# Reading a nanobody interface on HigB, one mutation at a time

The target is the bacterial mRNA interferase HigB: MHVISKKALQMFWVKHPQAKAPLEAWYRVVSLTGFEHFAAIKQTFNAADYVPPFTVFDVGGNNFRVIAVIHYNRQKLYIRHVFTHADYDRWSQTNRSKKP

The starting binder is a nanobody (VHH) of 121 residues: EVQLVESGGGLVQPGGSLRLSCAASGRDFLSYAVGWFRQAPGKGRELVASIHLRGGSTYYPDSVEGRFTISRDNAKRMVYLQMNSLRAEDTAVYYCAAVSLSPAELGELYWGQGTQVTVSS

Predicted complex (target, then binder):
Amino acid sequence: MHVISKKALQMFWVKHPQAKAPLEAWYRVVSLTGFEHFAAIKQTFNAADYVPPFTVFDVGGNNFRVIAVIHYNRQKLYIRHVFTHADYDRWSQTNRSKKP
Amino acid sequence: EVQLVESGGGLVQPGGSLRLSCAASGRDFLSYAVGWFRQAPGKGRELVASIHLRGGSTYYPDSVEGRFTISRDNAKRMVYLQMNSLRAEDTAVYYCAAVSLSPAELGELYWGQGTQVTVSS
């Protein structure tokens, strides 16, 4: 898939050096793999979750989250957020209160 | 662990076609995602095609979409890049790359040695 963009990962791991290796591994897999649907995502990323409109990836064990919007028909993945586990919990609570 | 060998590069005129092949050796070919990259002189490597493990979902950047086609033959352990309507800007070394999807080695990256494609009038 085309990942938009690697810059979001780079900005995150500058602040969190321990995230670099696992995010680079995640980026390589997603970039070189075409996923047809969310079930295909879960075959590779067993802990991934679909929280519409987002796909949430667990990266580096349970330490980091990548929040993405995926367009399967165009094979594009848009990174919306990269979080620590703590920041994801905070963001998730705020977004549940803004339920569309 | 996988070893990758590219072939099919060469000199071609603008508007011409080439078919690149990537032969994979080693165990568990189906545990690797495979794509094609290129590197023009003085530039970084760019992804030009990727394909789902089972074939079907493909990705191409705008610069090659409609001209390049990736395909995969899992029985023969081959990945192909059909390049049509070639342009001078397609001149580069083309690399096959594989990434491990196995849980133990998830995200480990392997490169072939590359094959030269030259498009000149």
């Amino acid at each position: 898939m085309h990942v938009i963009s690697k810059k979001a990962l780079q900005m995150f791991w500058v602040k969190h050096p321990q995230a670099k290796a696992p995010l680079e591994a995640w980026y390589r897999v997603v970039s070189l793999t075409g996923f047809e649907h969310f079930a295909a995502i879960k075959q590779t990323f067993n802990a991934a979750d679909y929280v519409p409109p987002f796909t949430v990836f667990d990266v580096g064990g349970n330490n980091f989250r990548v929040i993405a919007v995926i367009h399967y028909n165009r094979q594009k993945l848009y990174i919306r957020h990269v979080f620590t586990h703590a920041d994801y919990d905070r963001w998730s609570q705020t977004n549940r209160s803004k339920k569309p | 662990e996988v070893q990758l060998v590219e072939s099919g590069g060469g000199l071609v005129q603008p508007g011409g076609s080439l078919r690149l092949s990537c032969a994979a050796s080693g165990r568990d070919f189906l545990s690797y995602a495979v794509g094609w990259f290129r590197q023009a002189p003085g530039k970084g490597r760019e992804l030009v095609a990727s394909i789902h493990l089972r074939g079907g979902s493909t990705y191409y950047p705008d610069s090659v979409e409609g001209r390049f086609t990736i395909s995969r033959d899992n029985a023969k352990r081959m990945v192909y890049l059909q390049m049509n309507s070639l342009r001078a800007e397609d001149t580069a070394v083309y690399y096959c790359a594989a990434v491990s999807l196995s849980p133990a080695e998830l995200g480990e990256l392997y490169w072939g040695q590359g094959t030269q494609v030259t498009v000149s009038s």

The site centres on a helical stretch of HigB bearing R28, V29 and L32 and the following loop, with T33, G34 and E36. Other helix, loop and strand residues border it. Numbering runs sequentially along each chain and follows no antibody scheme. All structures and changes in binding described here come from computation, not experiment.

## L109V

Binder L109, in CDR3, packs against target R28. What happens when it is shortened to valine?

Result: The variant is predicted to bind worse than the starting design, and no reliable pose emerges. Leucine's extra reach may be needed to meet the hydrocarbon portion of the arginine side chain.

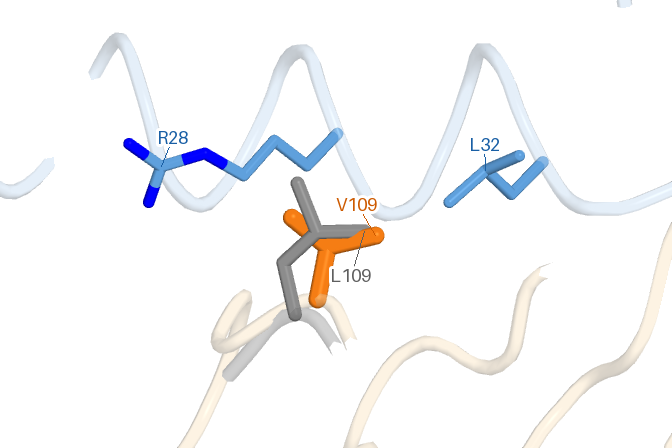
Close-up of L109V with target R28 and L32, showing the old side chain in gray, the new one in orange and target residues in blue. Throughout, dashed lines are the polar contacts of just the one model drawn; only those that persist from model to model count as bonds in the text.

## S50Y

Binder S50, in CDR2, sits against target L32. How does a tyrosine fare here?

Result: It comes out far behind in the prediction, with no dependable placement on HigB. The likely trouble is size, since an aromatic ring needs much more room than serine occupies.

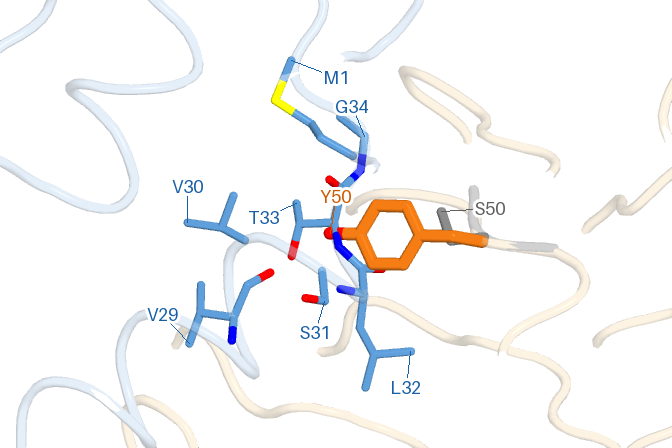
Close-up of S50Y with nearby target residues, including S31, L32, T33 and G34.

## V99I

Binder V99, in CDR3, touches target R28, V29 and L32 at once. What does isoleucine, one carbon larger, do?

Result: The mutation is predicted to be very damaging, and the model settles on no convincing complex. Both side chains are hydrophobic and branched at the beta carbon, which suggests that the problem is a snug space with no room for the extra carbon.

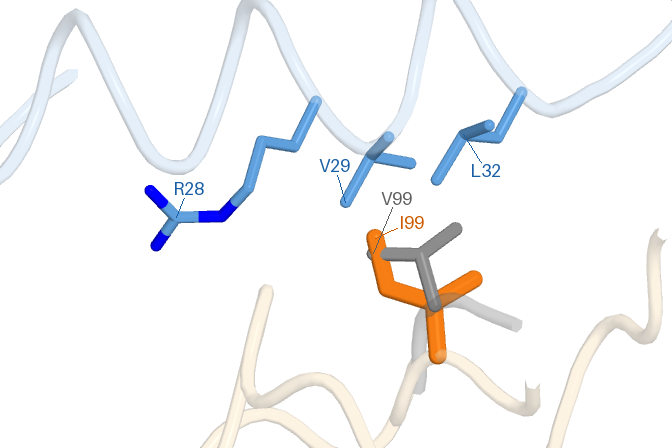
Close-up of V99I with target R28, V29 and L32.

## G55Y

Binder G55, in CDR2, only grazes target E36. What follows from giving it a tyrosine side chain?

Result: The variant outperforms the starting design in silico and becomes the best design so far, so G55Y is carried forward. Y55 packs against target Q43, probably supplying contact surface that glycine cannot offer. This appears to outweigh two lost contacts, binder A33 with target T33 and binder S57 with target G34.

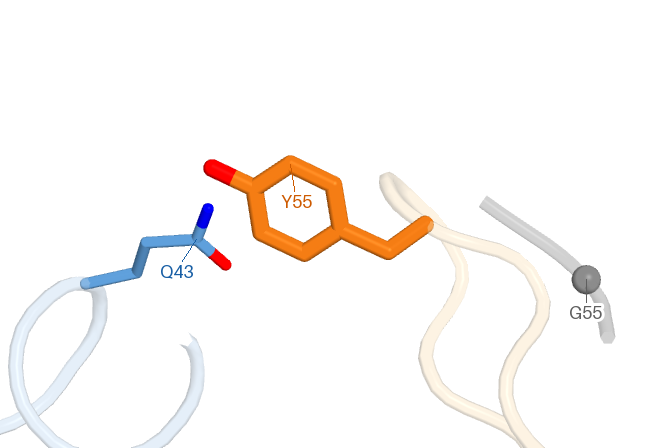
Close-up of G55Y with target Q43.

## Y59H

In the best design so far, CDR2 residue Y59 lies against target M1, G34 and Q75 and hydrogen-bonds to the backbone of target H2. How does histidine compare?

Result: It is predicted to bind worse. H59 keeps target G34 and Q75 and forms a hydrogen bond to E36, but loses M1 and H2. Binder L109 gains target L32, while binder S50 loses its packing and backbone hydrogen bond there, and binder V99 loses target R28. The shorter ring seems unable to reach the start of the target chain, and the new bond does not compensate.

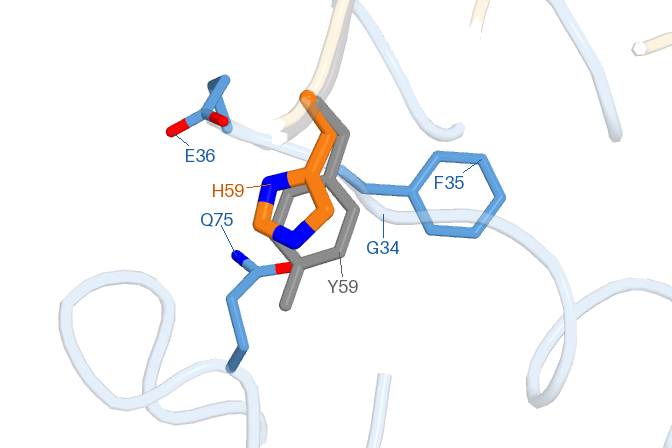
Close-up of Y59H with target G34, F35, E36 and Q75.

## Y59G

What if binder Y59, which spans target M1, H2, G34 and Q75, loses its side chain altogether?

Result: The glycine variant underperforms in silico. G59 merely brushes target G34 and Q75. Binder S50 trades its packing on target L32 for T33 and a hydrogen bond to the G34 backbone. Both replacements of Y59 give up target M1 and H2, suggesting that tyrosine's length and hydroxyl matter.

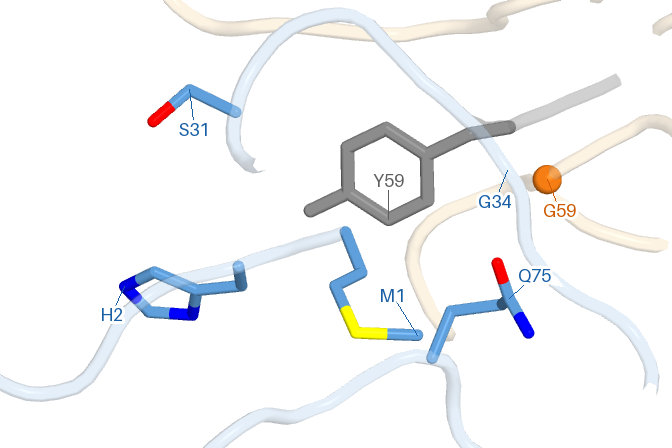
Close-up of Y59G with target M1, H2, S31, G34 and Q75.

## L101R

Binder L101, in CDR3, rests on target V29. What is the effect of a long, positively charged arginine?

Result: The change is predicted to be very harmful, leaving no trustworthy pose. Valine offers a charged group no partner, so the arginine may have to shed water without getting anything back.

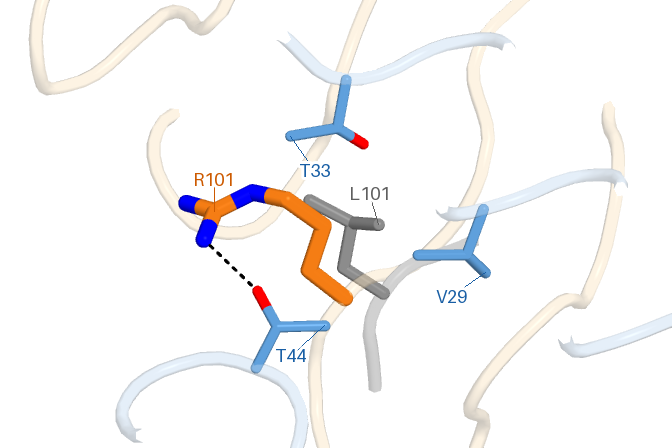
Close-up of L101R with target V29, T33 and T44.

## S100R

The neighbouring CDR3 residue, S100, makes only glancing contact with target V29. How does arginine do at this position?

Result: It is predicted to be tolerated, with about the same standing, and is not carried forward. R100 also just skims target V29, although binder L101 gains target T44 and binder L106 gains target F45. The side chain probably points mostly into solvent, where a charge costs little.

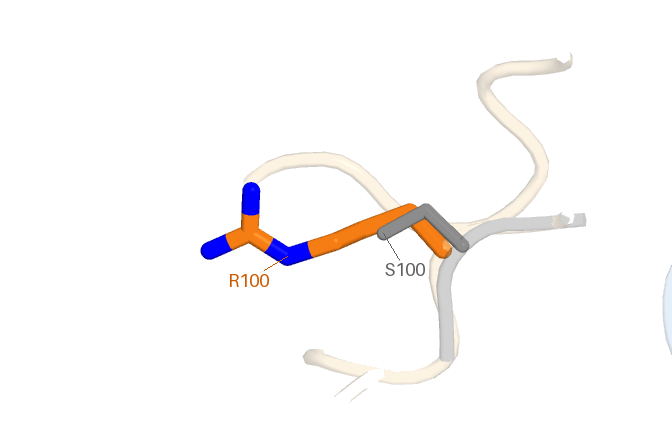
Close-up of S100R, with no target residue near enough to be drawn.

## L101F

Suppose binder L101, on target V29, becomes phenylalanine. What changes?

Result: The variant comes out about level in the prediction, and leucine stays. F101 touches target V29, T33 and T44, while binder S50 loses its packing on target L32. There seems to be room for a larger nonpolar group, but the wider contact brings no net gain.

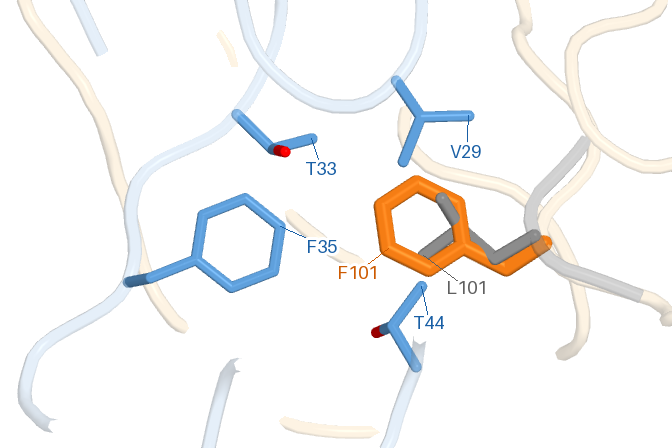
Close-up of L101F with target V29, T33, F35 and T44.

## S50H

In the best design so far, binder S50 both packs against target L32 and hydrogen-bonds to its backbone. What does histidine make of this spot?

Result: It is predicted to bind far worse. H50 keeps both interactions and adds target T33, while binder Y59 loses target M1. These contacts alone do not explain so large a drop. Taken with S50Y, the outcome suggests that a ring crowds this position.

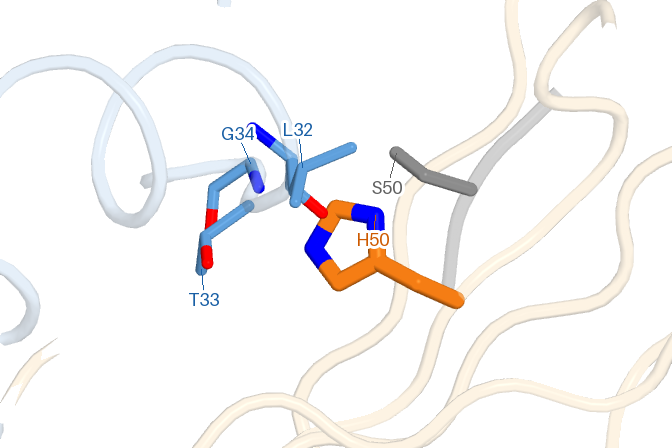
Close-up of S50H with target L32, T33 and G34.

## L106G

Binder L106, in CDR3, leans on target V29. How does the design respond to glycine here?

Result: The variant falls far behind in the prediction and finds no reliable pose. Removing the leucine probably strips hydrophobic cover from target V29, and glycine may also loosen the loop.

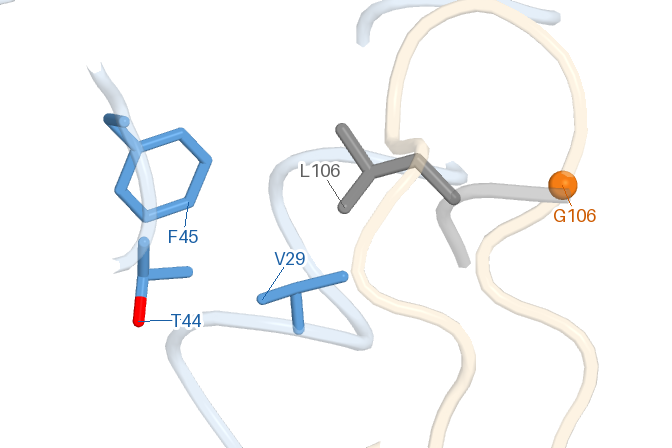
Close-up of L106G with target V29, T44 and F45.

## G107R

Binder G107, also in CDR3, hydrogen-bonds through its backbone to target R28. What happens when it becomes arginine?

Result: The mutation is predicted to be severely damaging, with no credible complex. A bulky side chain may stop the backbone from approaching target R28, and two positive charges side by side could add to the cost.

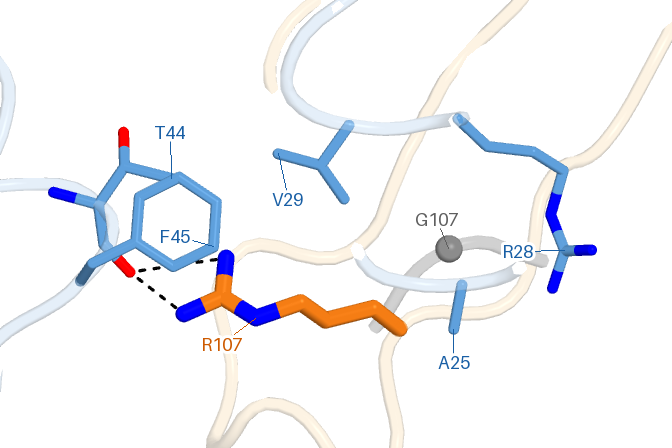
Close-up of G107R with target A25, R28, V29, T44 and F45.

## G107T

Now binder G107, with its backbone bond to target R28, becomes the small, neutral threonine. How does that compare?

Result: It underperforms by a wide margin in silico, again without a dependable pose. Charge therefore cannot be the whole explanation at this position. The loop may need glycine's close approach, or backbone angles that other residues adopt poorly.

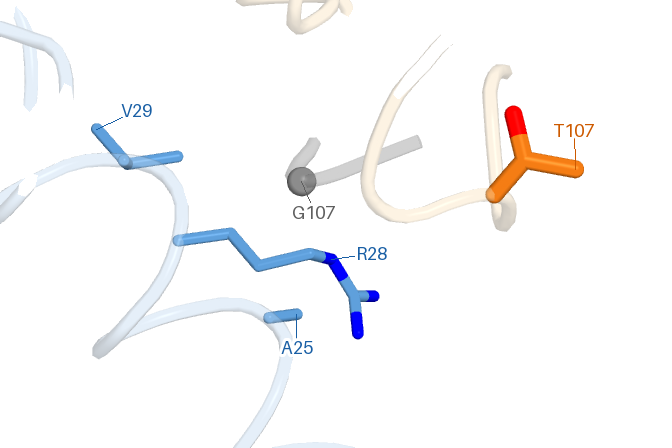
Close-up of G107T with target A25, R28 and V29.

## L101K

Lysine is slimmer at its tip than arginine. How does it fare in place of binder L101, against target V29?

Result: The variant is predicted to bind much worse, and its placement is uncertain. Since phenylalanine is tolerated and both basic residues do badly, positive charge against a nonpolar patch is a likelier cause than bulk.

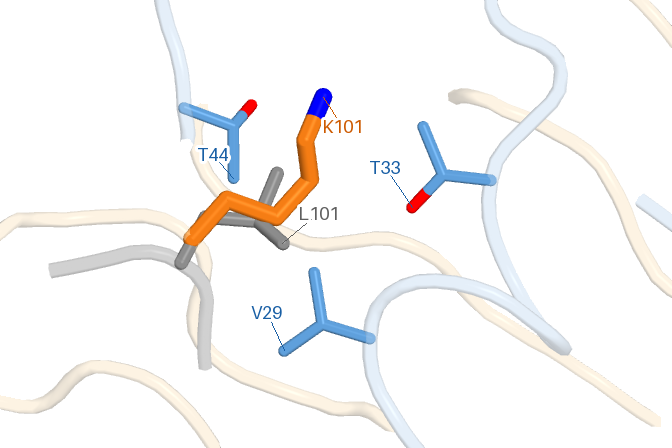
Close-up of L101K with target V29, T33 and T44.

## S57F

In the best design so far, CDR2 residue S57 has only faint contact with target G34 and E36. What does phenylalanine do there?

Result: The variant comes out far ahead in the prediction and becomes the best design so far, carrying both G55Y and S57F. F57 packs against target G34, E36 and A40. Glycine and alanine leave room for a flat ring to lie close, which probably explains much of the gain. Contacts also form elsewhere: binder A33 with target T33, binder L101 with target T44, and binder L106 with target F45.

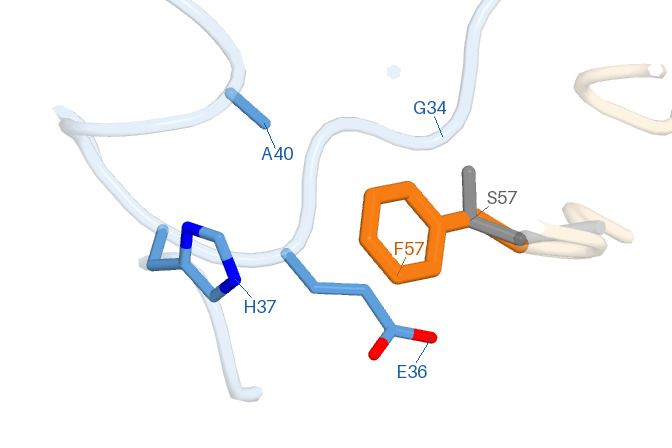
Close-up of S57F with target G34, E36, H37 and A40.

## F57G

Binder F57 now covers target G34, E36 and A40. What follows if it becomes glycine?

Result: The change is predicted to be very harmful, so F57 stays. G57 has no lasting contact with HigB, and binder A33 and H52 both lose target T33. This supports the idea that the ring contributes its own packing and helps seat neighbouring parts of the binder.

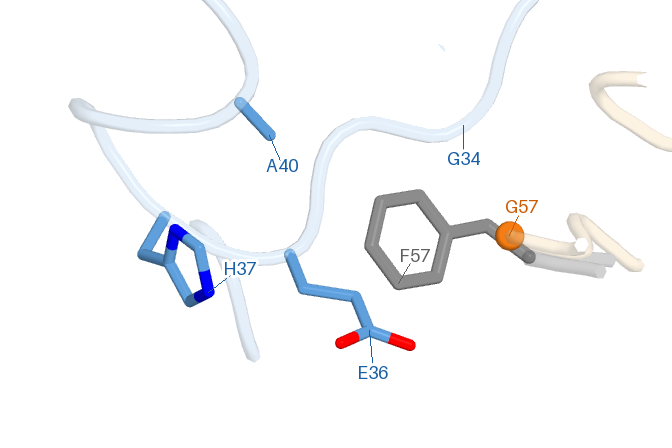
Close-up of F57G with target G34, E36, H37 and A40.

## A33V

Binder A33, in CDR1, touches target T33. What comes of enlarging it to valine?

Result: The mutation is predicted to be harmless but no improvement, and is not kept. V33 reaches target L32 as well as T33. However, binder L47 and S50 lose their packing on target L32, and binder H52 loses target T33. Valine appears to take over contacts from its neighbours without adding much.

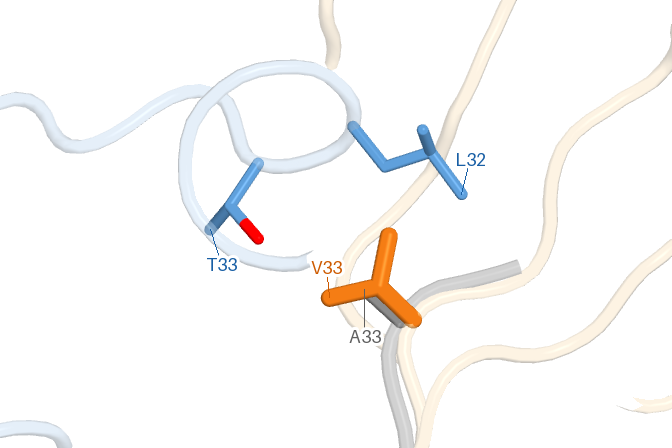
Close-up of A33V with target L32 and T33.

## The overall best design

The best design combines G55Y and S57F: EVQLVESGGGLVQPGGSLRLSCAASGRDFLSYAVGWFRQAPGKGRELVASIHLRYGFTYYPDSVEGRFTISRDNAKRMVYLQMNSLRAEDTAVYYCAAVSLSPAELGELYWGQGTQVTVSS

It is predicted to bind far better than the starting design, and its interface is modelled with confidence. In this complex, binder Y55 hydrogen-bonds to target Q43 as well as packing against it.

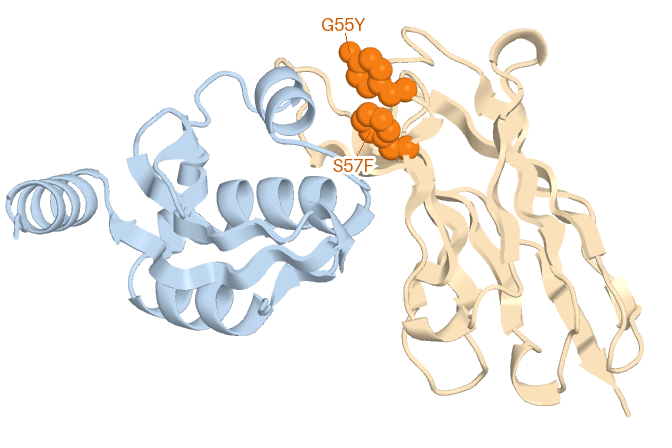
The whole final complex, with the target in pale blue, the binder in pale orange and the side chains that differ from the start as orange spheres.

## What HigB wants from a binder

The predictions favor a close, mostly nonpolar fit around target R28, V29 and L32. In CDR3, that means valine at 99, leucine at 106 and 109, and leucine or phenylalanine at 101. Glycine is favored at binder position 107, where the backbone bonds to target R28. Target L32 also meets the small binder S50 and framework residues F37 and L47, though those two were never varied.

Around this centre, the predictions favor aromatic side chains in CDR2: tyrosine at 55 for target Q43, phenylalanine at 57 for target G34, E36 and A40, and tyrosine at 59 for target M1, H2 and Q75. Both gains come from placing a ring where a tiny residue had hardly any contact. Binder positions 33 and 100 accept the substitutions tried, without benefit.

The changes to avoid, by these predictions, are rings at binder position 50, extra bulk at 99, positive charge at 101, a side chain at 107, and trimming at 57, 59, 106 or 109. A new contact is not enough in itself, since several variants make one and still come out level or behind.